Designing a minibinder against MIX23

The site on protein MIX23 from Triatominae poses a problem of mixed chemistry. Its helices present methionine, valine, isoleucine and leucine side chains among lysines, aspartates and glutamates, so a binder has to cover nonpolar surface while accommodating the charges beside it.

Target sequence: MECGDFLEFQDILKKMRDVDDKIVYALNASVPSPSFRSEINPTQTCEELYNKLQENHDDREKSIRNCIFNTADKIRGLKEKRASGDVDLSVAKLLNQEQTKLRLLKSELNVEEVVRNRSLKLYYERCRGFYKPKNWNLK

The starting design, a helical minibinder of 70 residues: SMTKIRLAIISILQALAASGALRNRKKAERRAIRALRAFVKKLPPAERRLYRRHRPKIERAIRRLIKSLQ

Folding the sequences together gives this model.
């Protein structure tokens, strides 16, 4: 997932978070299904689903952090251009836009942690009888 | 086992979300089912037979999931 237009980046994050929530409900509801019972190991399935959800969160976090890094680097370049005496109003406007984007991207890291905790609670409701991750300590 | 197929469905839907493809429900359904069938072709024969046995149920579940993401 690329760091590009921030509104598009934000919408993609929302959709990916929604997918995780709906898949947890739909797949966990079918894990104990009688029609798949002979072909399912519920403990293994719950463990692999947990690992996949953590991987999806980690991938989103990495994408956000990469976008933060790229935005911070662009801000540095714009500040250097202004310090060299460039009084063009377009530089000041771009600098303000990128500083706003950076602040909102840092907010998306906080949102990602909230979403991770909510997804783990939904996961726990479905898998608590089959698999408990060793460091399970959500309140 | 059905676990590899379930994980593939998760990965396929995540990729569709990341590319913005979930906007068109019917196109997303076709792309998801096509991608899953391509993935299953690379699985061992026992898992391919599991997919074939449960194919209508699996594909119906995918369509339901995509509808709920609209």
């Amino acid at each position: 997932m690329e760091c590009g237009d921030f509104l598009e980046f934000q919408d993609i994050l929302k959709k990916m978070r929604d997918v995780d929530d709906k898949i947890v409900y739909a797949l966990n509801a079918s894990v104990p299904s009688p029609s798949f019972r002979s072909e399912i190991n519920p403990t293994q399935t719950c463990e692999e689903l947990y690992n996949k959800l953590q991987e999806n969160h980690d991938d989103r976090e990495k994408s956000i952090r990469n976008c933060i890094f790229n935005t911070a680097d662009k801000i540095r370049g714009l500040k250097e251009k202004r310090a060299s005496g460039d009084v063009d109003l377009s530089v000041a406007k771009l600098l303000n836009q990128e500083q706003t984007k950076l602040r909102l991207l840092k907010s998306e890291l906080n949102v990602e942690e909230v979403v991770r905790n909510r997804s783990l609670k939904l996961y726990y409701e479905r898998c608590r009888g089959f698999y408990k991750p060793k460091n399970w300590n959500l309140k | 086992s059905m676990t590899k197929i379930r994980l593939a469905i998760i990965s396929i839907l995540q990729a569709l979300a990341a590319s913005g493809a979930l906007r068109n429900r019917k196109k997303a359904e076709r792309r998801a089912i096509r991608a899953l069938r391509a993935f299953v072709k690379k699985l061992p024969p026992a898992e391919r037979r599991l997919y074939r046995r449960h194919r209508p149920k699996i594909e119906r579940a995918i369509r339901r999931l995509i509808k709920s993401l609209q």

All structures and outcomes described here were computed, and none was measured in a laboratory. Each candidate was made from the best design so far, called the template, and compared with it.

The first candidate changed binder serine 68 to tryptophan, for a predicted loss. Ser68, on the third helix, had rested against target Lys22, whereas the variant could not be placed reliably on the target. An indole ring may have been too bulky for that spot.

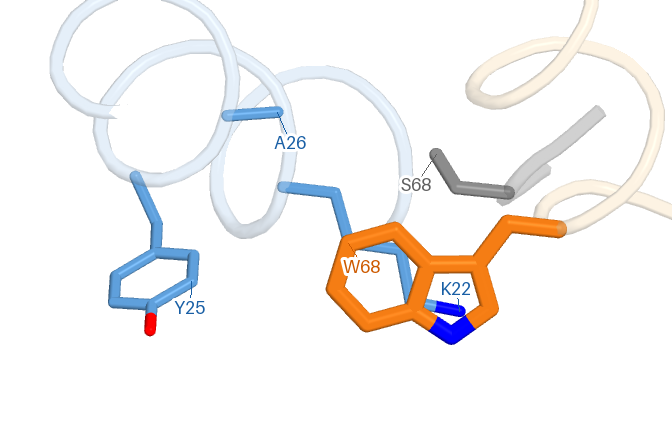
Serine 68 to tryptophan near target Lys22, Tyr25 and Ala26, with the old side chain gray, the new one orange and target residues blue. Each close-up shows one of several predicted models, with close polar atoms joined by dashes; the text goes by what most predictions agree on, which may be fewer bonds.

Changing alanine 18 to threonine, on the binder's first helix, also brought a predicted loss. The alanine had only grazed target Ile12 and Met16, and the threonine variant had no dependable binding arrangement. Threonine's branched side chain is less comfortable in a helix, which may have contributed.

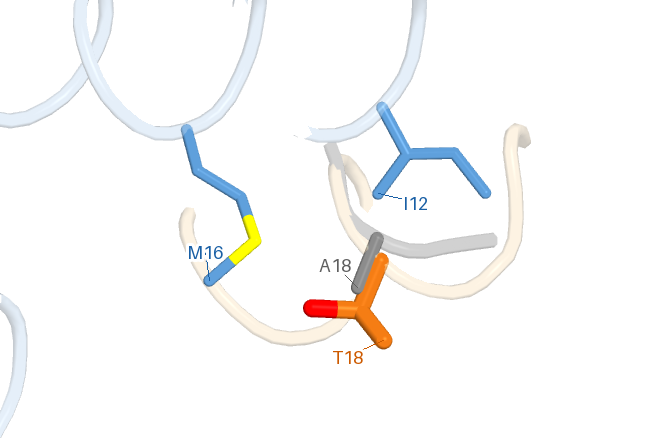
Alanine 18 to threonine beside target Ile12 and Met16.

Serine 11 to asparagine left the prediction essentially unchanged. Both side chains hydrogen-bonded to target Lys52 from the first helix, suggesting that either small, neutral polar group could serve. Binder Ala18 picked up contact with target Met16, but the template stayed as it was.

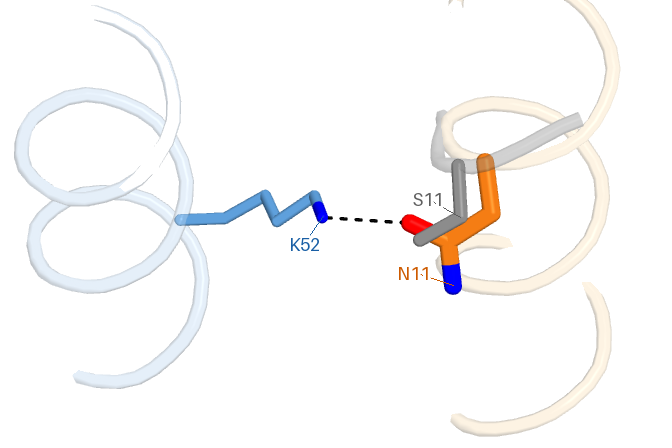
Serine 11 to asparagine beside target Lys52.

The next candidate combined isoleucine 10 to leucine, phenylalanine 39 to glutamine and arginine 64 to alanine, and gave a predicted gain. On the first helix, Leu10 kept the isoleucine's contacts with target Ile23 and Lys52 and added Val19, while binder Ala18 settled against target Met16. Positions 39 and 64, on the second and third helices, had no consistent target contact before or after. Better nonpolar packing was plausible, but no replacement was isolated. All three entered the template.

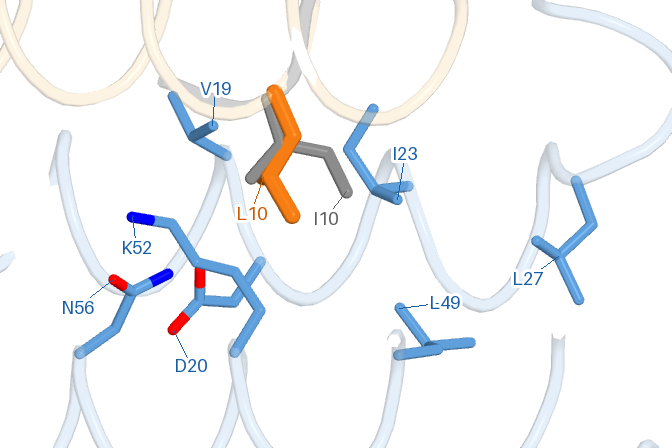
Isoleucine 10 to leucine among target Val19, Ile23, Lys52 and their neighbors.

Methionine 2 to arginine, alanine 17 to serine and leucine 69 to phenylalanine together produced a large predicted loss. Binder Met2 had lain against target Val31 and Phe36, and Ala17 against Lys15 and Met16. Binder Leu69 had covered target Asp18, Val19 and Lys22, with its backbone hydrogen-bonded to Lys15. The variant's placement was uncertain, and the added charge, polarity or bulk could each have been responsible.

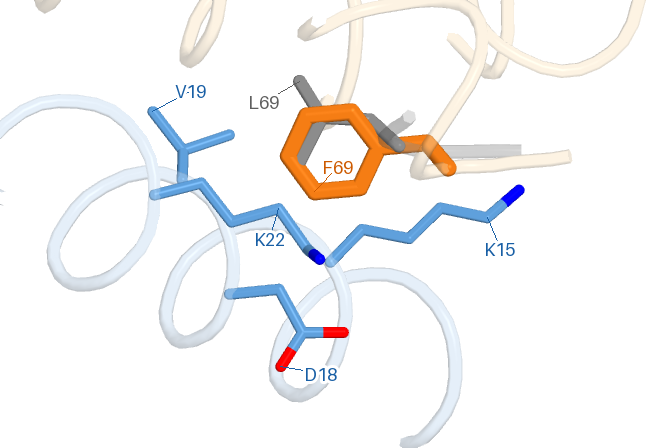
Leucine 69 to phenylalanine near target Lys15, Asp18, Val19 and Lys22.

With leucine 13 changed to tyrosine, the predicted loss was large. Leu13 had packed from the first helix onto target Val19, a natural pairing of aliphatic groups. No trustworthy complex emerged with tyrosine, perhaps because its rigid ring did not fit the same space.

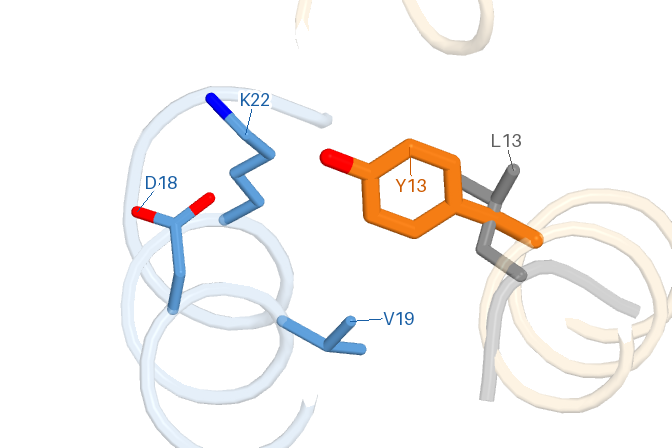
Leucine 13 to tyrosine near target Asp18, Val19 and Lys22.

A candidate carrying glutamine 14 to isoleucine, leucine 22 to valine and alanine 61 to isoleucine showed a large predicted loss. From the first helix, Gln14 had hydrogen-bonded to target Asp20 and the backbone of Met16 while packing against Met16, Val19 and Asn56. Binder Leu22, in a loop, and Ala61, on the third helix, had merely brushed target Val19 and Ser30, respectively. The variant found no settled position. Isoleucine could not supply the glutamine's hydrogen bonds, though the other replacements may also have mattered.

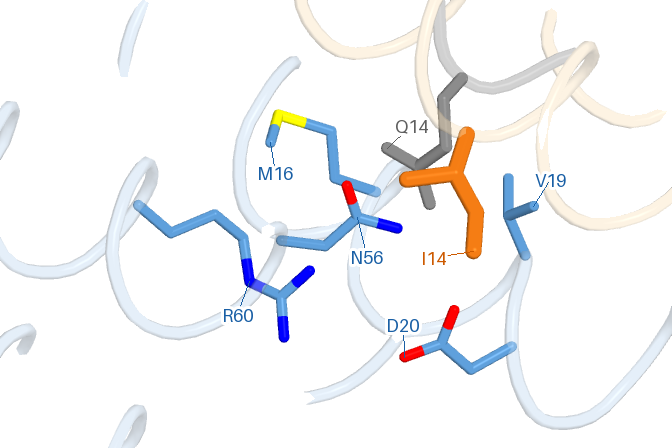
Glutamine 14 to isoleucine near target Met16, Val19, Asp20 and Asn56.

Leucine 13 to phenylalanine resulted in a predicted loss. Where leucine had met target Val19, the ring again left the complex poorly defined. Since phenylalanine lacks tyrosine's hydroxyl, aromatic size or shape seemed the shared difficulty, with the hydroxyl possibly adding to it.

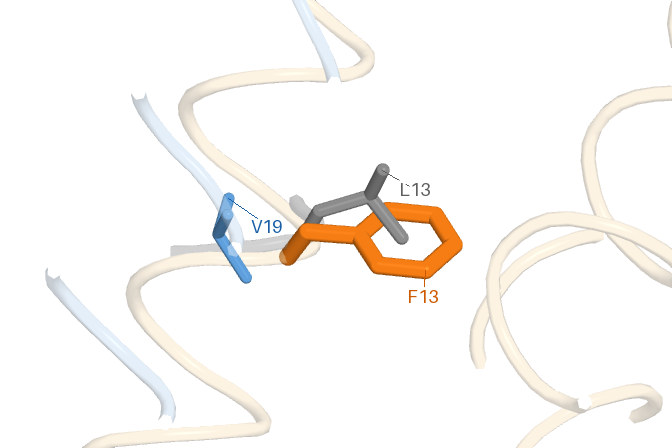
Leucine 13 to phenylalanine beside target Val19.

Replacing leucine 10 with glutamine led to a predicted loss. The leucine had sat against target Val19, Ile23 and Lys52, and no reliable arrangement was found without it. An amide was probably costly to bury in these largely nonpolar surroundings.

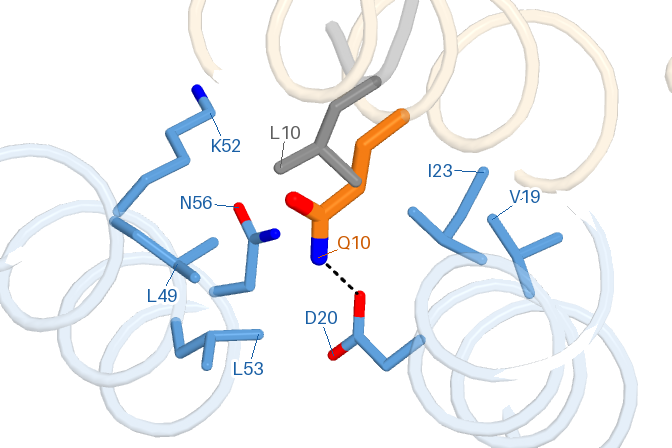
Leucine 10 to glutamine among target Val19, Ile23, Leu49 and Lys52.

Glutamine 14 to tryptophan caused a large predicted loss. The glutamine had been bonded to target Asp20 and the Met16 backbone, but the variant could not be positioned with any certainty. The indole was likely too large and unable to reproduce the amide's bonding geometry.

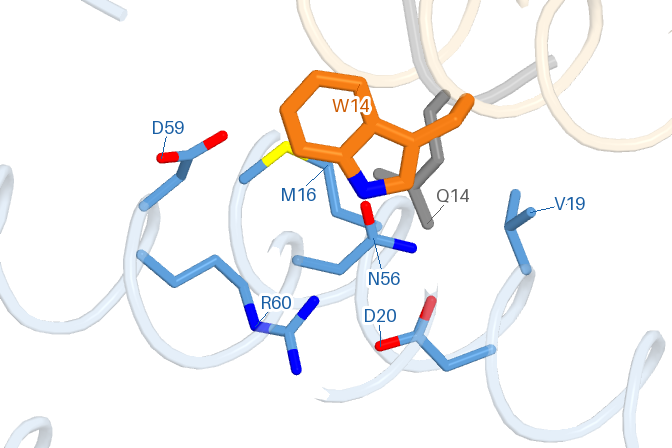
Glutamine 14 to tryptophan near target Met16, Asp20, Asn56 and Arg60.

For glutamine 14 to methionine, the result was likewise a large predicted loss. Methionine resembles glutamine in size and flexibility, yet it too gave no credible complex. That pointed to the amide's hydrogen bonds with target Asp20 and Met16 as the feature that mattered, beyond simply filling space.

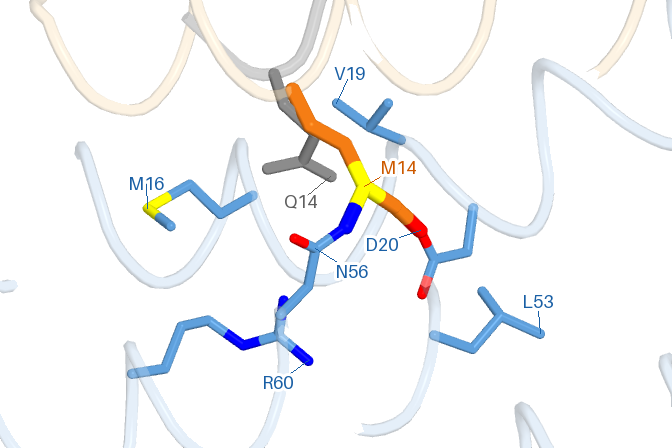
Glutamine 14 to methionine near target Met16, Val19, Asp20 and Asn56.

Leucine 10 to methionine yielded a predicted gain. Met10 retained target Ile23 and Lys52 but gave up Val19, and binder Leu22 came to rest on target Lys15. These contacts did not fully explain the result, although a flexible, unbranched nonpolar chain may have fitted better between the target's helices. Met10 was carried into the template.

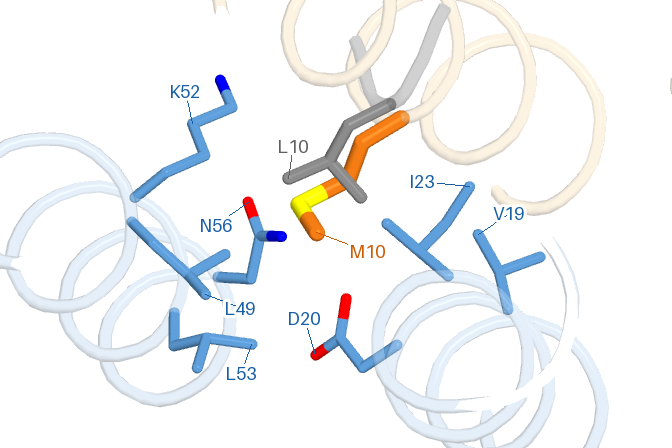
Leucine 10 to methionine among target Val19, Ile23, Leu49, Lys52 and Leu53.

A change of lysine 57 to leucine, on the third helix, incurred a large predicted loss. Lys57 had packed against target Pro32, and the variant's location on the target was unresolved. Leucine could in principle also pack on proline, so that contact alone offered no explanation. Lysine's reach or charge may have been needed.

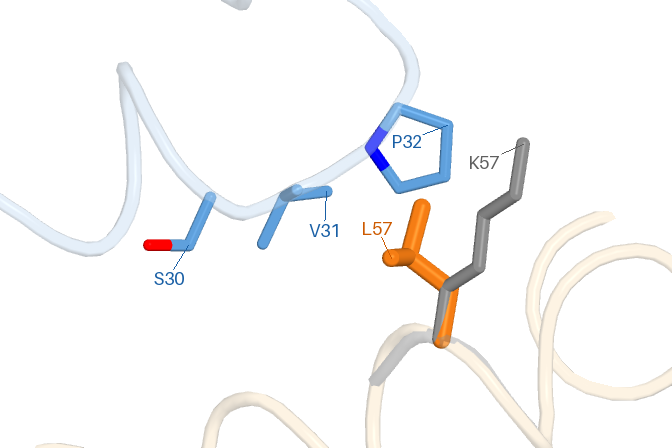
Lysine 57 to leucine near target Ser30, Val31 and Pro32, with the variant laid onto the earlier design's pose.

Serine 1 to histidine, serine 11 to aspartate and serine 68 to lysine jointly gave a large predicted loss. The three serines had, respectively, skimmed target Glu39, hydrogen-bonded to Lys52 and packed on Lys22. No convincing complex remained. Aspartate might have been expected to suit target Lys52, while a lysine beside target Lys22 risked repulsion, but their effects could not be separated.

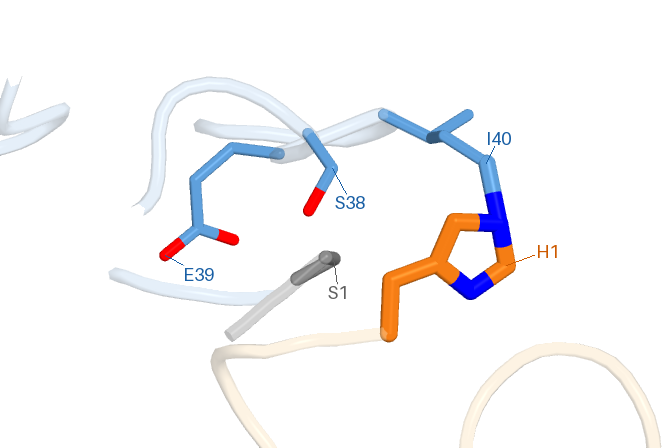
Serine 1 to histidine near target Ser38, Glu39 and Ile40.

When threonine 3 became glutamate, a large predicted loss followed. Near the start of the first helix, Thr3 had both packed against and hydrogen-bonded to target Thr45. The variant lacked a well-defined placement, possibly because it exchanged that short-range pairing for a longer, negative side chain near target Glu39 and Glu48.

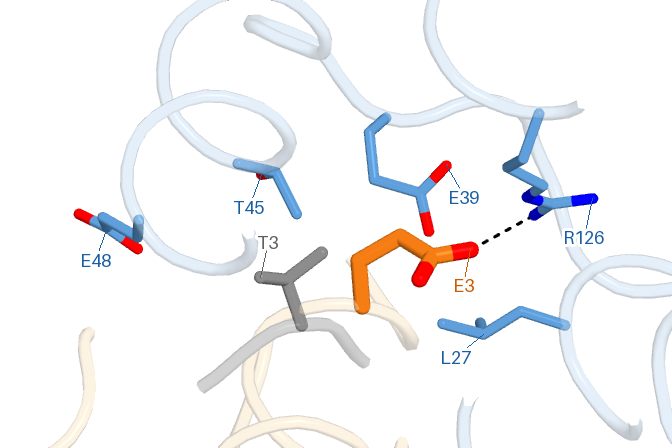
Threonine 3 to glutamate near target Glu39, Thr45 and Glu48.

Arginine 6 to isoleucine delivered a large predicted gain. From the first helix, Arg6 had packed on target Leu27 and hydrogen-bonded to Asn28, whereas Ile6 only lightly touched Ile23, Leu27 and Thr45. Binder Met2, however, gained packing against target Phe36 and Glu39 and a backbone-to-backbone hydrogen bond with Glu39. Removing a long, charged side chain from beside a nonpolar patch may have let this end of the helix seat better. Ile6 joined the template.

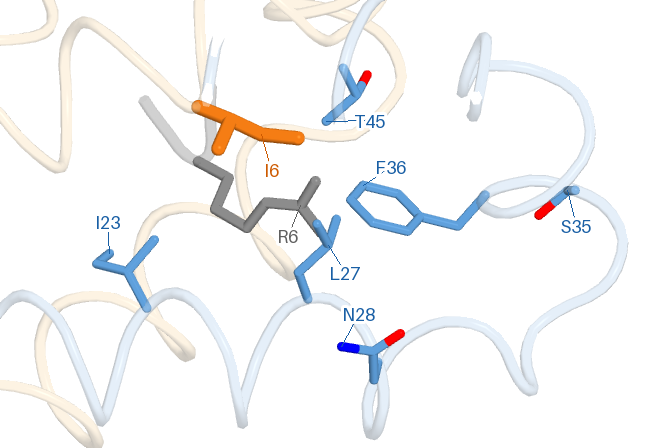
Arginine 6 to isoleucine near target Ile23, Leu27, Asn28 and Thr45.

Combining alanine 17 to isoleucine, alanine 18 to glutamate and leucine 50 to valine ended in a predicted loss. Ile17 added target Ile12 to the existing Lys15 and Met16 contacts, Glu18 still met target Met16, and Val50, on the third helix, still met target Glu39. Binder Gln14 gained a hydrogen bond to target Asn56, but binder Met2 lost its packing on Glu39, and Met10 its packing on Asp20 and Leu49. The replacements may together have shifted the first helix, trading central contacts for peripheral ones.

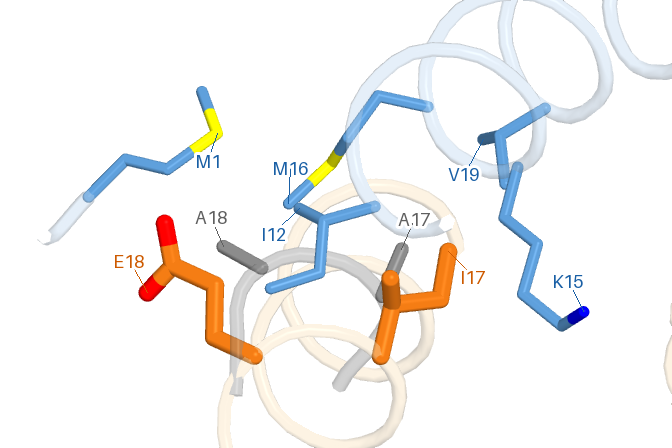
Alanine 17 to isoleucine and alanine 18 to glutamate near target Ile12, Lys15 and Met16.

The best design was therefore the template that had acquired Ile6, and it also carried Met10, Gln39 and Ala64. It showed a large predicted gain over the start, with a confidently modelled interface.

Final sequence: SMTKIILAIMSILQALAASGALRNRKKAERRAIRALRAQVKKLPPAERRLYRRHRPKIERAIRALIKSLQ

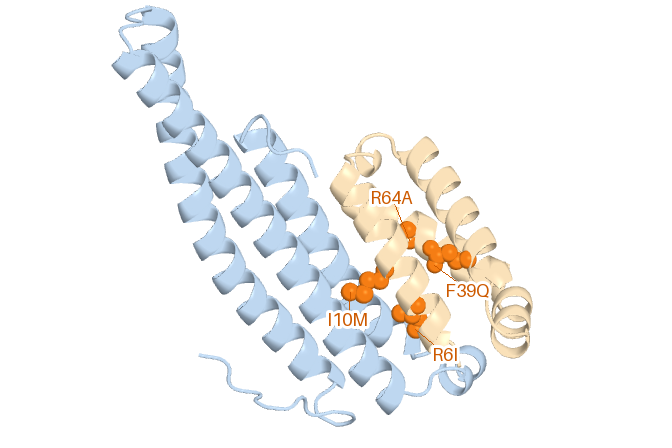
The whole final complex, with the target pale blue, the binder pale orange and side chains that differ from the start as orange spheres.

The predictions favor an interface centered on the binder's first helix. Position 14 was best served by glutamine, hydrogen-bonding to target Asp20 and the Met16 backbone. Position 10 preferred a nonpolar chain, especially methionine, which in the final model lay among target Asp20, Ile23, Leu49, Lys52 and Leu53. Leucine suited position 13 against target Val19, and isoleucine outdid arginine at position 6. Threonine at 3 and serine or asparagine at 11 supplied neutral partners for target Thr45 and Lys52, while alanine sufficed at 17 and 18.

Around that core, the modelled complex had binder Met2 on target Phe36 and Glu39, and binder Leu65, Ser68 and Leu69 around target Lys22. Binder Lys57 hydrogen-bonded to target Ser33, and binder Arg23 and Arg53 formed salt bridges with target Asp11 and Glu39, respectively, though those bridges were never probed directly. The predictions argue against aromatic rings at 13, tryptophan at 68, giving up the amide at 14, glutamine at 10, glutamate at 3, threonine at 18 and leucine at 57.